Reading a minibinder interface on a NinX family protein

A tryptophan on a short helix is the most distinctive residue of this site on the target, a NinX family phage protein from an unclassified Halomonas. The binder is a helical protein of 71 residues. All structures and binding effects described here are computed, and none has been measured.

Target sequence: MRVKTSELEGAALDWAVAKAVKAECYFTADIEWWKSPHRFAASSSWIFGGHLIDEYNIEIMRAGHEVWAKVAGLRDAACDGRTALEATCRAVVRHLLGNDVDVPEELCSE

Starting binder sequence: MKDFSELIKSSVKYAKKQMTQEELEEFLAEVIELLDFFPEEVSDEDVEDLEEDIKRIIEILKALLKARKSQ

Co-folded model of the target and the binder:
Amino acid sequence: MRVKTSELEGAALDWAVAKAVKAECYFTADIEWWKSPHRFAASSSWIFGGHLIDEYNIEIMRAGHEVWAKVAGLRDAACDGRTALEATCRAVVRHLLGNDVDVPEELCSE
Amino acid sequence: MKDFSELIKSSVKYAKKQMTQEELEEFLAEVIELLDFFPEEVSDEDVEDLEEDIKRIIEILKALLKARKSQ
């Protein structure tokens, strides 16, 4: 299922991050794993997602309760999110995979 | 299991610079909860070393929170 990267959230976003970074040690094809609370939840866990900020040189911008993230030094528009991790993950996925991602349908209807 | 420690340390780097008070509280809670997955009966020295690293990180995060509340 094609999903706009700016609309990715939850398990679909976490899956997309793992796919984009191509890290075999934390990517799995097991859809039930990605539906579970034990998944590599980069978009909601500082333990799993916080390193992306340093690794991809992410700039985080805040105004009130609004937050955006982008790769530093590029002309790309910033990605918004409900949290810094969600915005960061969207920025990483857009940088590596583009504005649209093909996501397993099972992860999109949560 | 050095990979877990390195990931957490990268997040601590950003805790010192960019995290809000609320984000720091969330991060601290996550790291404390991580200790629940270490059984107390583990005899493997490498696992014990990782557990001690996690405890040290918890103290760092607690100190950051205290410093921000005092300022």
């Amino acid at each position: 299922m094609r999903v706009k990267t700016s609309e990715l959230e939850g398990a679909a976003l976490d899956w997309a991050v793992a796919k984009a970074v191509k890290a075999e040690c934390y990517f799995t094809a097991d859809i039930e794993w990605w539906k579970s609370p034990h998944r590599f939840a980069a978009s909601s866990s500082w333990i799993f997602g916080g390193h992306l900020i340093d690794e991809y040189n992410i700039e985080i911008m805040r105004a009130g309760h609004e937050v955006w993230a982008k790769v530093a030094g590029l002309r790309d528009a910033a990605c918004d999110g409900r949290t810094a991790l969600e915005a960061t993950c969207r920025a990483v996925v857009r940088h590596l995979l583009g504005n649209d991602v093909d996501v397993p349908e099972e992860l999109c209807s949560e | 299991m050095k990979d877990f420690s390195e990931l957490i340390k990268s997040s601590v780097k950003y805790a010192k610079k960019q995290m809000t008070q609320e984000e720091l509280e969330e991060f601290l809670a996550e790291v404390i909860e991580l200790l629940d997955f270490f059984p107390e009966e583990v005899s493997d020295e490498d696992v014990e070393d990782l557990e001690e690293d996690i405890k040290r990180i918890i103290e760092i995060l607690k100190a950051l929170l205290k410093a921000r509340k005092s300022q």

The tryptophan is W46. Its helix also carries the target's I47, F48, G50, H51, I53 and D54, with S44 and S45 just before it and I60 and R62 on a nearby strand. The binder meets this surface with its first two helices and the loop between them. Every substitution is in the binder, and each mutant is compared with the parent sequence, the best design up to that point.

Q18G, in the connecting loop, ranks higher. The glutamine makes a backbone hydrogen bond to target R62, whereas the glycine only grazes that residue, so the contacts do not explain the gain. Glycine may suit the turn, since it allows backbone angles that other residues resist. The substitution joins the parent sequence.

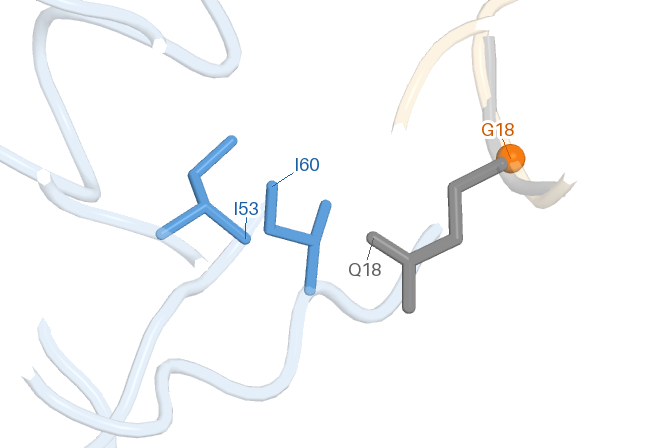
Q18G near target I53 and I60, with the old side chain in gray, the new one in orange and target residues in blue. Throughout, dashed lines are the polar contacts of just the one model drawn; a bond that most other predictions lack is treated as absent in the text.

With E23Q, in the second helix, predicted affinity falls sharply. The glutamate lies against target W46 and forms a salt bridge with R62, while the mutant cannot be placed reliably on the target. Glutamine has nearly the same shape but no charge, which suggests that the charge pair matters. E23 stays.

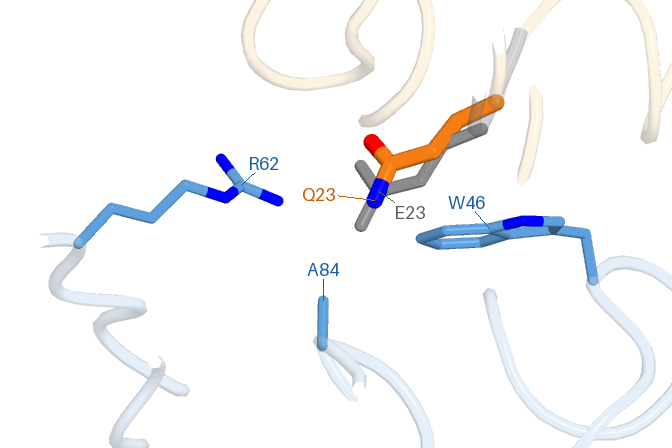
E23Q with target W46, R62 and A84.

The mutant combining S10Y, G18Y and E30F is a far poorer predicted binder. In the parent, S10 rests against target H51, G18 sits by R62, and E30 hydrogen-bonds to S45 and the backbone of W46 and I47. With three aromatic rings in their place, the binding mode becomes uncertain. Crowding or lost hydrogen bonds could be responsible, but no single substitution can be blamed, and none is kept.

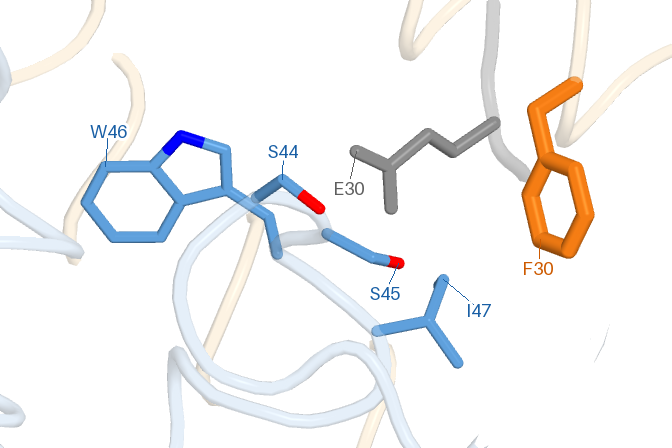
E30F with target S44, S45, W46 and I47.

Together, L7Q, S11T and V31S are predicted to improve binding. Q7 keeps the leucine's contact with target H51. S11 touches G50 and hydrogen-bonds to the W46 backbone; T11, with an extra methyl group, nestles against both and bonds to the H51 backbone instead. S31 largely gives up the valine's contact with I47, while binder F27 gains one and binder E26 gains a hydrogen bond to W46. The helices may settle more snugly, though the credit cannot be divided. All three are carried forward.

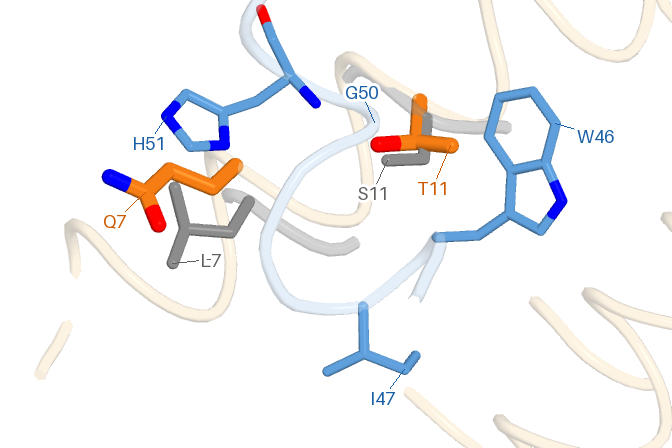
S11T and L7Q with target W46, I47, G50 and H51.

E26Q leaves predicted affinity about unchanged. The glutamine preserves the hydrogen bond to target W46, leans against that residue and reaches the S44 backbone. Binder G18 gains a backbone bond to R62, while binder E30 loses its packing with W46. The charge at position 26 seems dispensable, but the parent keeps E26.

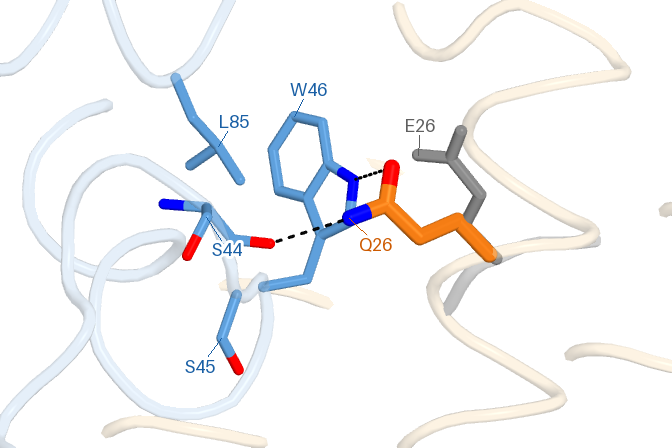
E26Q with target S44, S45, W46 and L85.

L34D ranks much lower. The leucine covers target I47, whereas the aspartate finds no lasting partner, and binder F4 also loses touch with F48. A short, charged side chain plausibly leaves this hydrophobic patch poorly covered in this parent. L34 is retained.

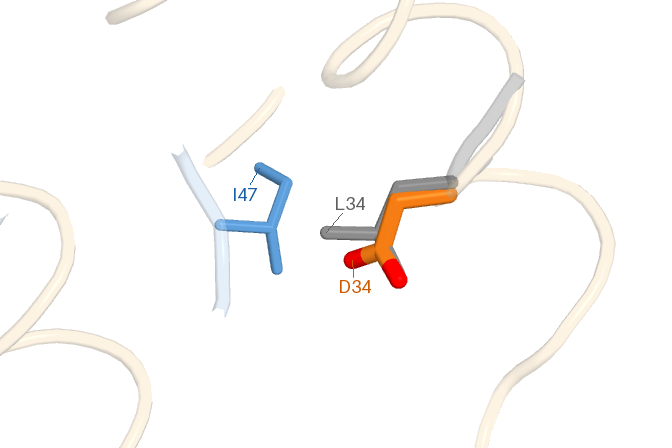
L34D with target I47.

K13L ranks level with the parent. The lysine on the first helix forms a salt bridge with target D54, which the leucine merely brushes. This bridge apparently contributes little, as is common for charge pairs exposed to water. The substitution is not adopted.

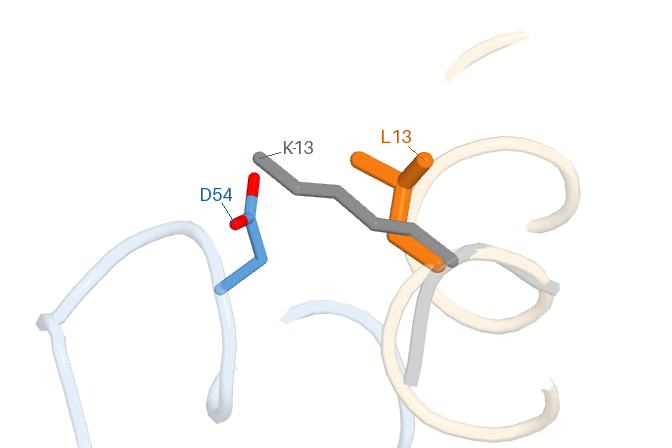
K13L with target D54.

Predicted affinity decreases with M19I. The methionine reaches from the loop to target W46, but isoleucine makes no consistent contact, and binder T11 loses W46 too. A long, flexible chain probably fits around the indole ring better than a shorter, branched one. M19 remains.

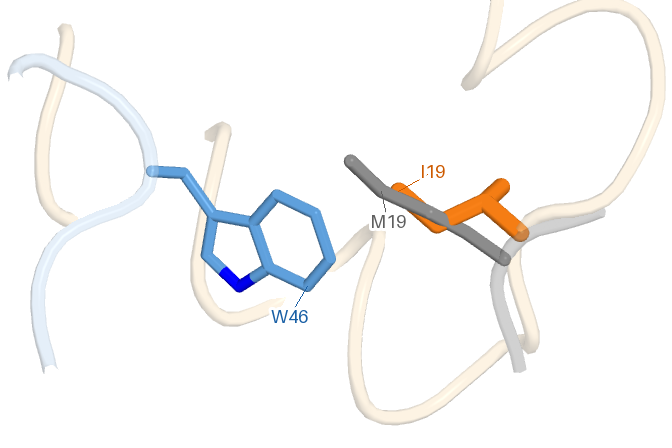
M19I with target W46.

The pair I8L and E23V is predicted to impair binding severely. L8 meets target I47 more fully than the isoleucine does, and binder F37 picks up target H38. V23 still touches W46 but cannot form the R62 salt bridge. Binder T11 also loses W46, and binder Y14 loses I60 and its hydrogen bond to R62. Given E23Q, the missing charge is the likelier cause. Both substitutions are dropped.

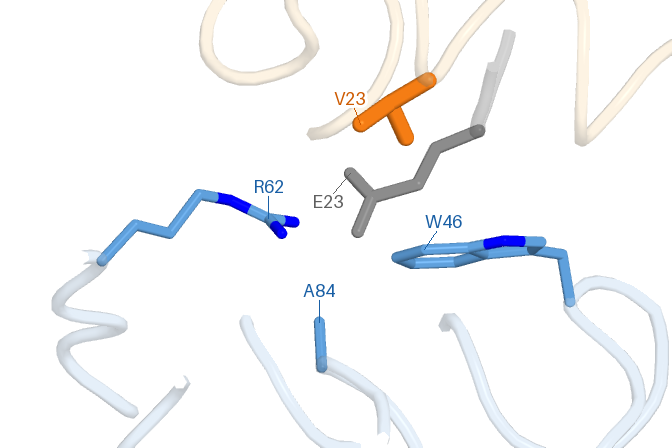
E23V with target W46, R62 and A84.

A mutant carrying F4L, E23W and E26P ranks lower. L4 holds target F48 but releases I47, and P26 touches W46 without the glutamate's hydrogen bond. W23 spreads over W46, I60, R62 and A84, and binder E22 takes over the salt bridge to R62. Meanwhile, binder T11 and Y14 lose W46, and Y14 loses I60. The broad ring and replacement bridge may explain why the drop is milder than with other changes at position 23. The parent stands.

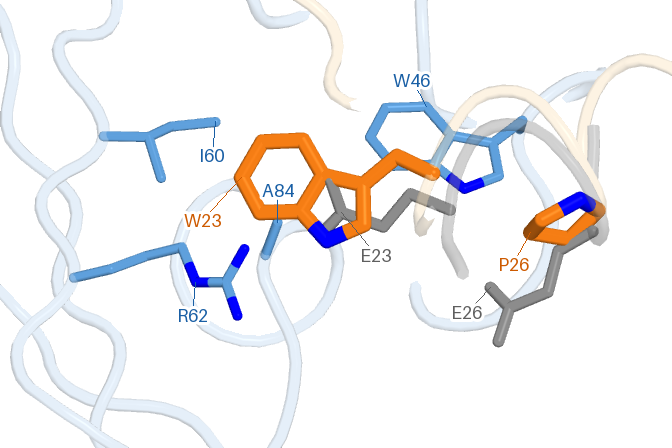
E23W and E26P with target W46, I60, R62 and A84.

When K13L is combined with E23V, predicted affinity falls steeply. The salt bridges to target D54 and R62 are both removed, and no dependable bound arrangement emerges. Since K13L alone is neutral, the result points to position 23. Neither substitution is retained.

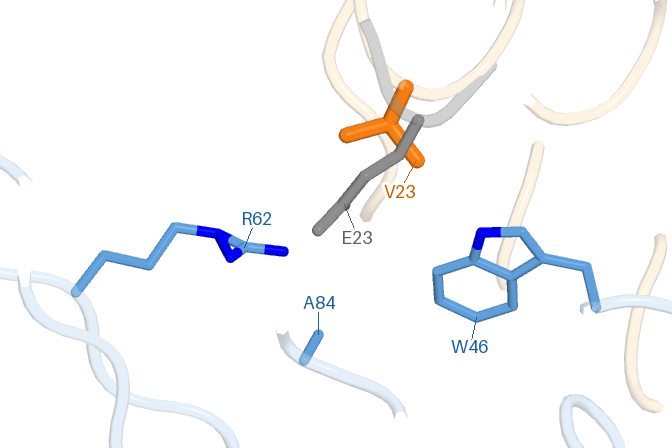
E23V with target W46, R62 and A84.

M1S gives a better predicted binder. Neither methionine nor serine at the amino terminus engages the target in any sustained way, so the contacts offer no explanation. S1 enters the parent sequence.

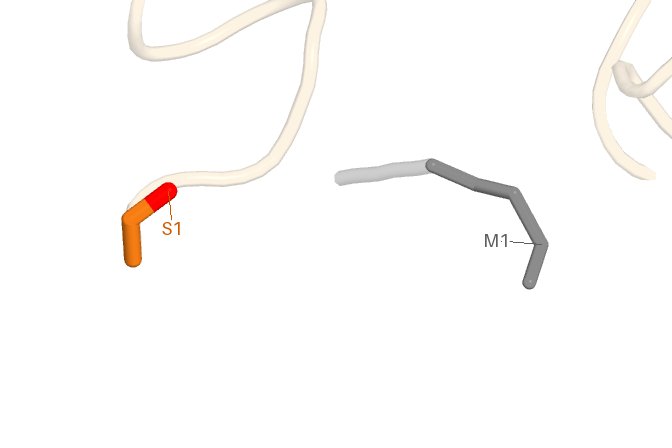
M1S, with the old binder laid onto the new pose and no target residue close enough to draw.

With K17R and I57T, predicted affinity rises. K17 has no regular partner, but R17 forms a salt bridge with target D54 as binder K13 gives up its own. Arginine's long reach and flat guanidinium group suit a carboxylate. Position 57, in the binder's third helix, stays clear of the target before and after. The new bridge is the visible change, yet an indirect effect of T57 cannot be excluded. Both are kept.

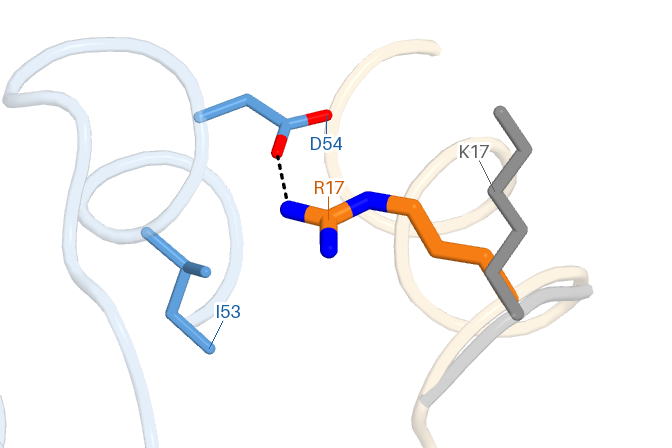
K17R with target I53 and D54.

E30R is predicted to impair binding. The glutamate hydrogen-bonds to target S45 and the backbone of W46 and I47; arginine only skims I47, and binder E26 loses its bond to W46. The first turn of a helix exposes backbone NH groups and a partial positive charge, so a carboxylate probably caps it in a way arginine cannot. E30 stays.

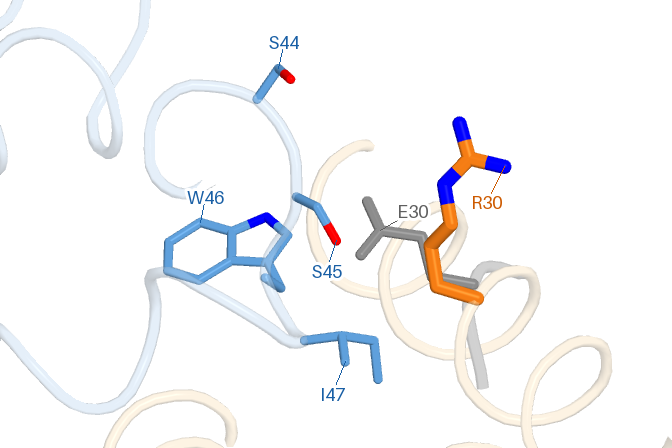
E30R with target S44, S45, W46 and I47.

F4L, E26Q and L34D together rank about the same as the parent. L4 and D34 make only glancing contact with target I47, and L4 leaves F48. Q26 again bonds to W46 and the S44 backbone, while binder E30 loses its packing with W46. The contacts do not explain why L34D, so costly earlier, is tolerated here. Its cost evidently depends on the accompanying substitutions or the changed parent. This mutant is set aside.

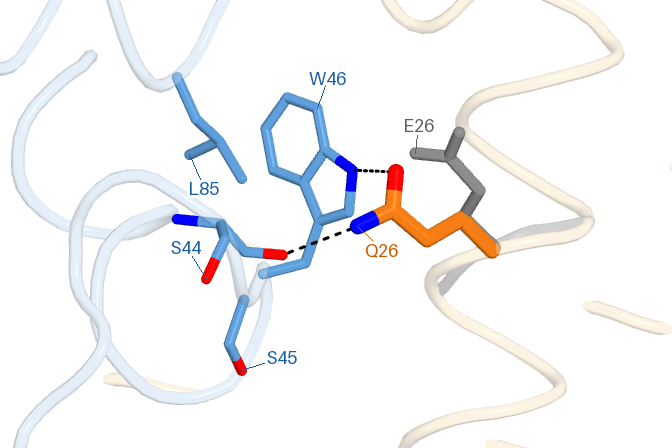
E26Q with target S44, S45, W46 and L85.

The combination of F27A, E30D and L34I is a poorer predicted binder. A27 keeps target W46 but loses the phenylalanine's contact with I47. The shorter D30 still touches S45 and bonds to the W46 backbone, but its hydrogen bonds to S45 and I47 are gone, as is the one from binder E26 to W46. I34 touches I47 and adds F48. Reduced reach at 27 and 30 is a plausible cause, though neither is isolated. None is carried forward.

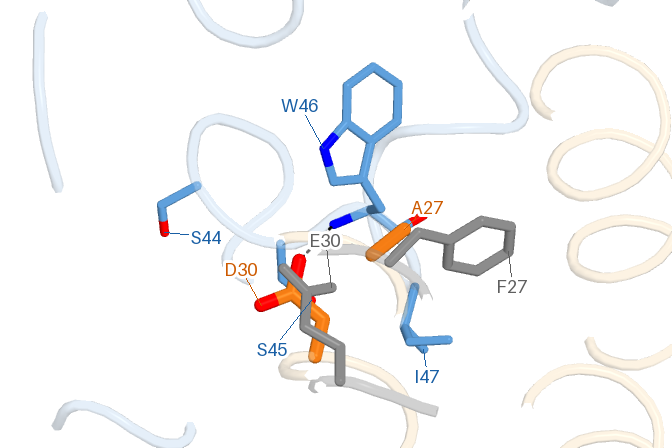
E30D and F27A with target S44, S45, W46 and I47.

A29G has little effect on predicted affinity. Neither residue makes a lasting contact with the target, and any cost of glycine to the second helix does not show. The parent keeps its alanine.

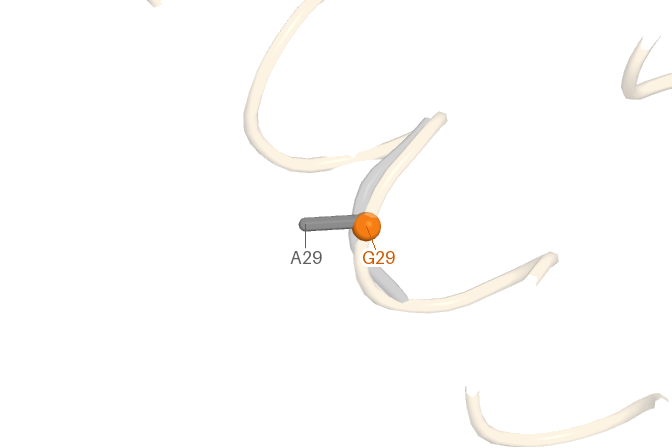
A29G, with no target residue close enough to draw.

F4L on its own ranks alongside the parent. The phenylalanine lies across target I47 and F48, while leucine just reaches I47. The aromatic contact seems to add little, which fits the neutral triple mutant containing F4L. F4 is retained.

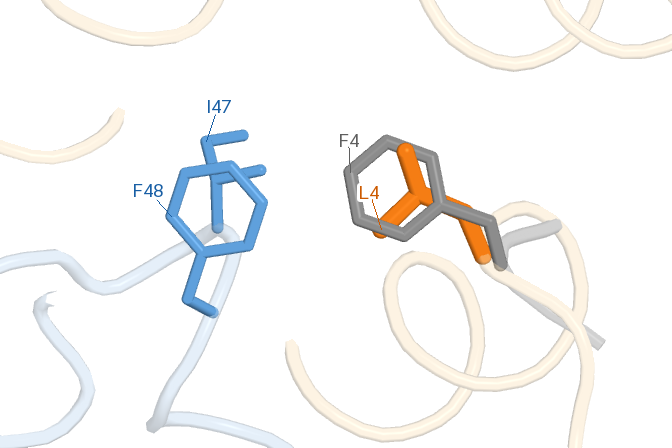
F4L with target I47 and F48.

The best design overall carries M1S, L7Q, S11T, K17R, Q18G, V31S and I57T. It ranks far higher than the starting binder, and its interface is predicted with confidence.

Final binder sequence: SKDFSEQIKSTVKYAKRGMTQEELEEFLAESIELLDFFPEEVSDEDVEDLEEDIKRTIEILKALLKARKSQ

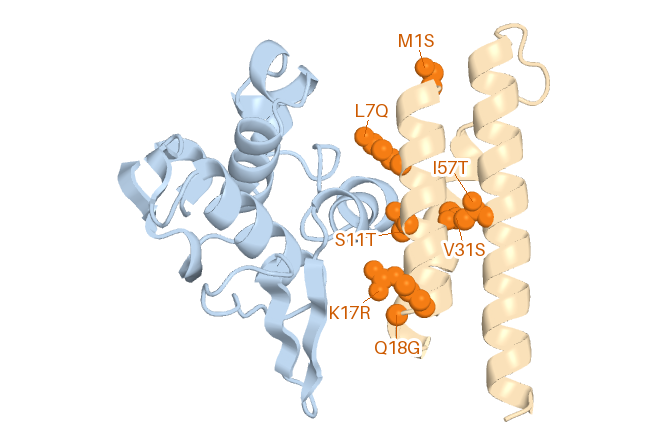
The final complex, with the target in pale blue, the binder in pale orange and side chains that differ from the start as orange spheres.

The predictions favor a binder that surrounds target W46, here with T11, Y14, M19 and F27, and sets an acidic side chain on either side of it. E23 pairs with target R62, and E30 caps the target helix at S45, W46 and I47. They also favor flexible methionine over isoleucine at binder position 19, and glycine over glutamine at 18. Threonine at 11 and an arginine at 17 facing target D54 belong to favored combinations, although neither is tested alone.

Hydrophobic cover for target I47, from F27 and L34, is the safer choice, even though aspartate at 34 is tolerated in one setting. Binder positions 4, 13, 26 and 29 accept the single substitutions tried there. What the predictions argue against is removing the charge at 23, reversing it at 30, shrinking 27 and 30 together, or placing bulky rings at 10, 18 and 30 at once.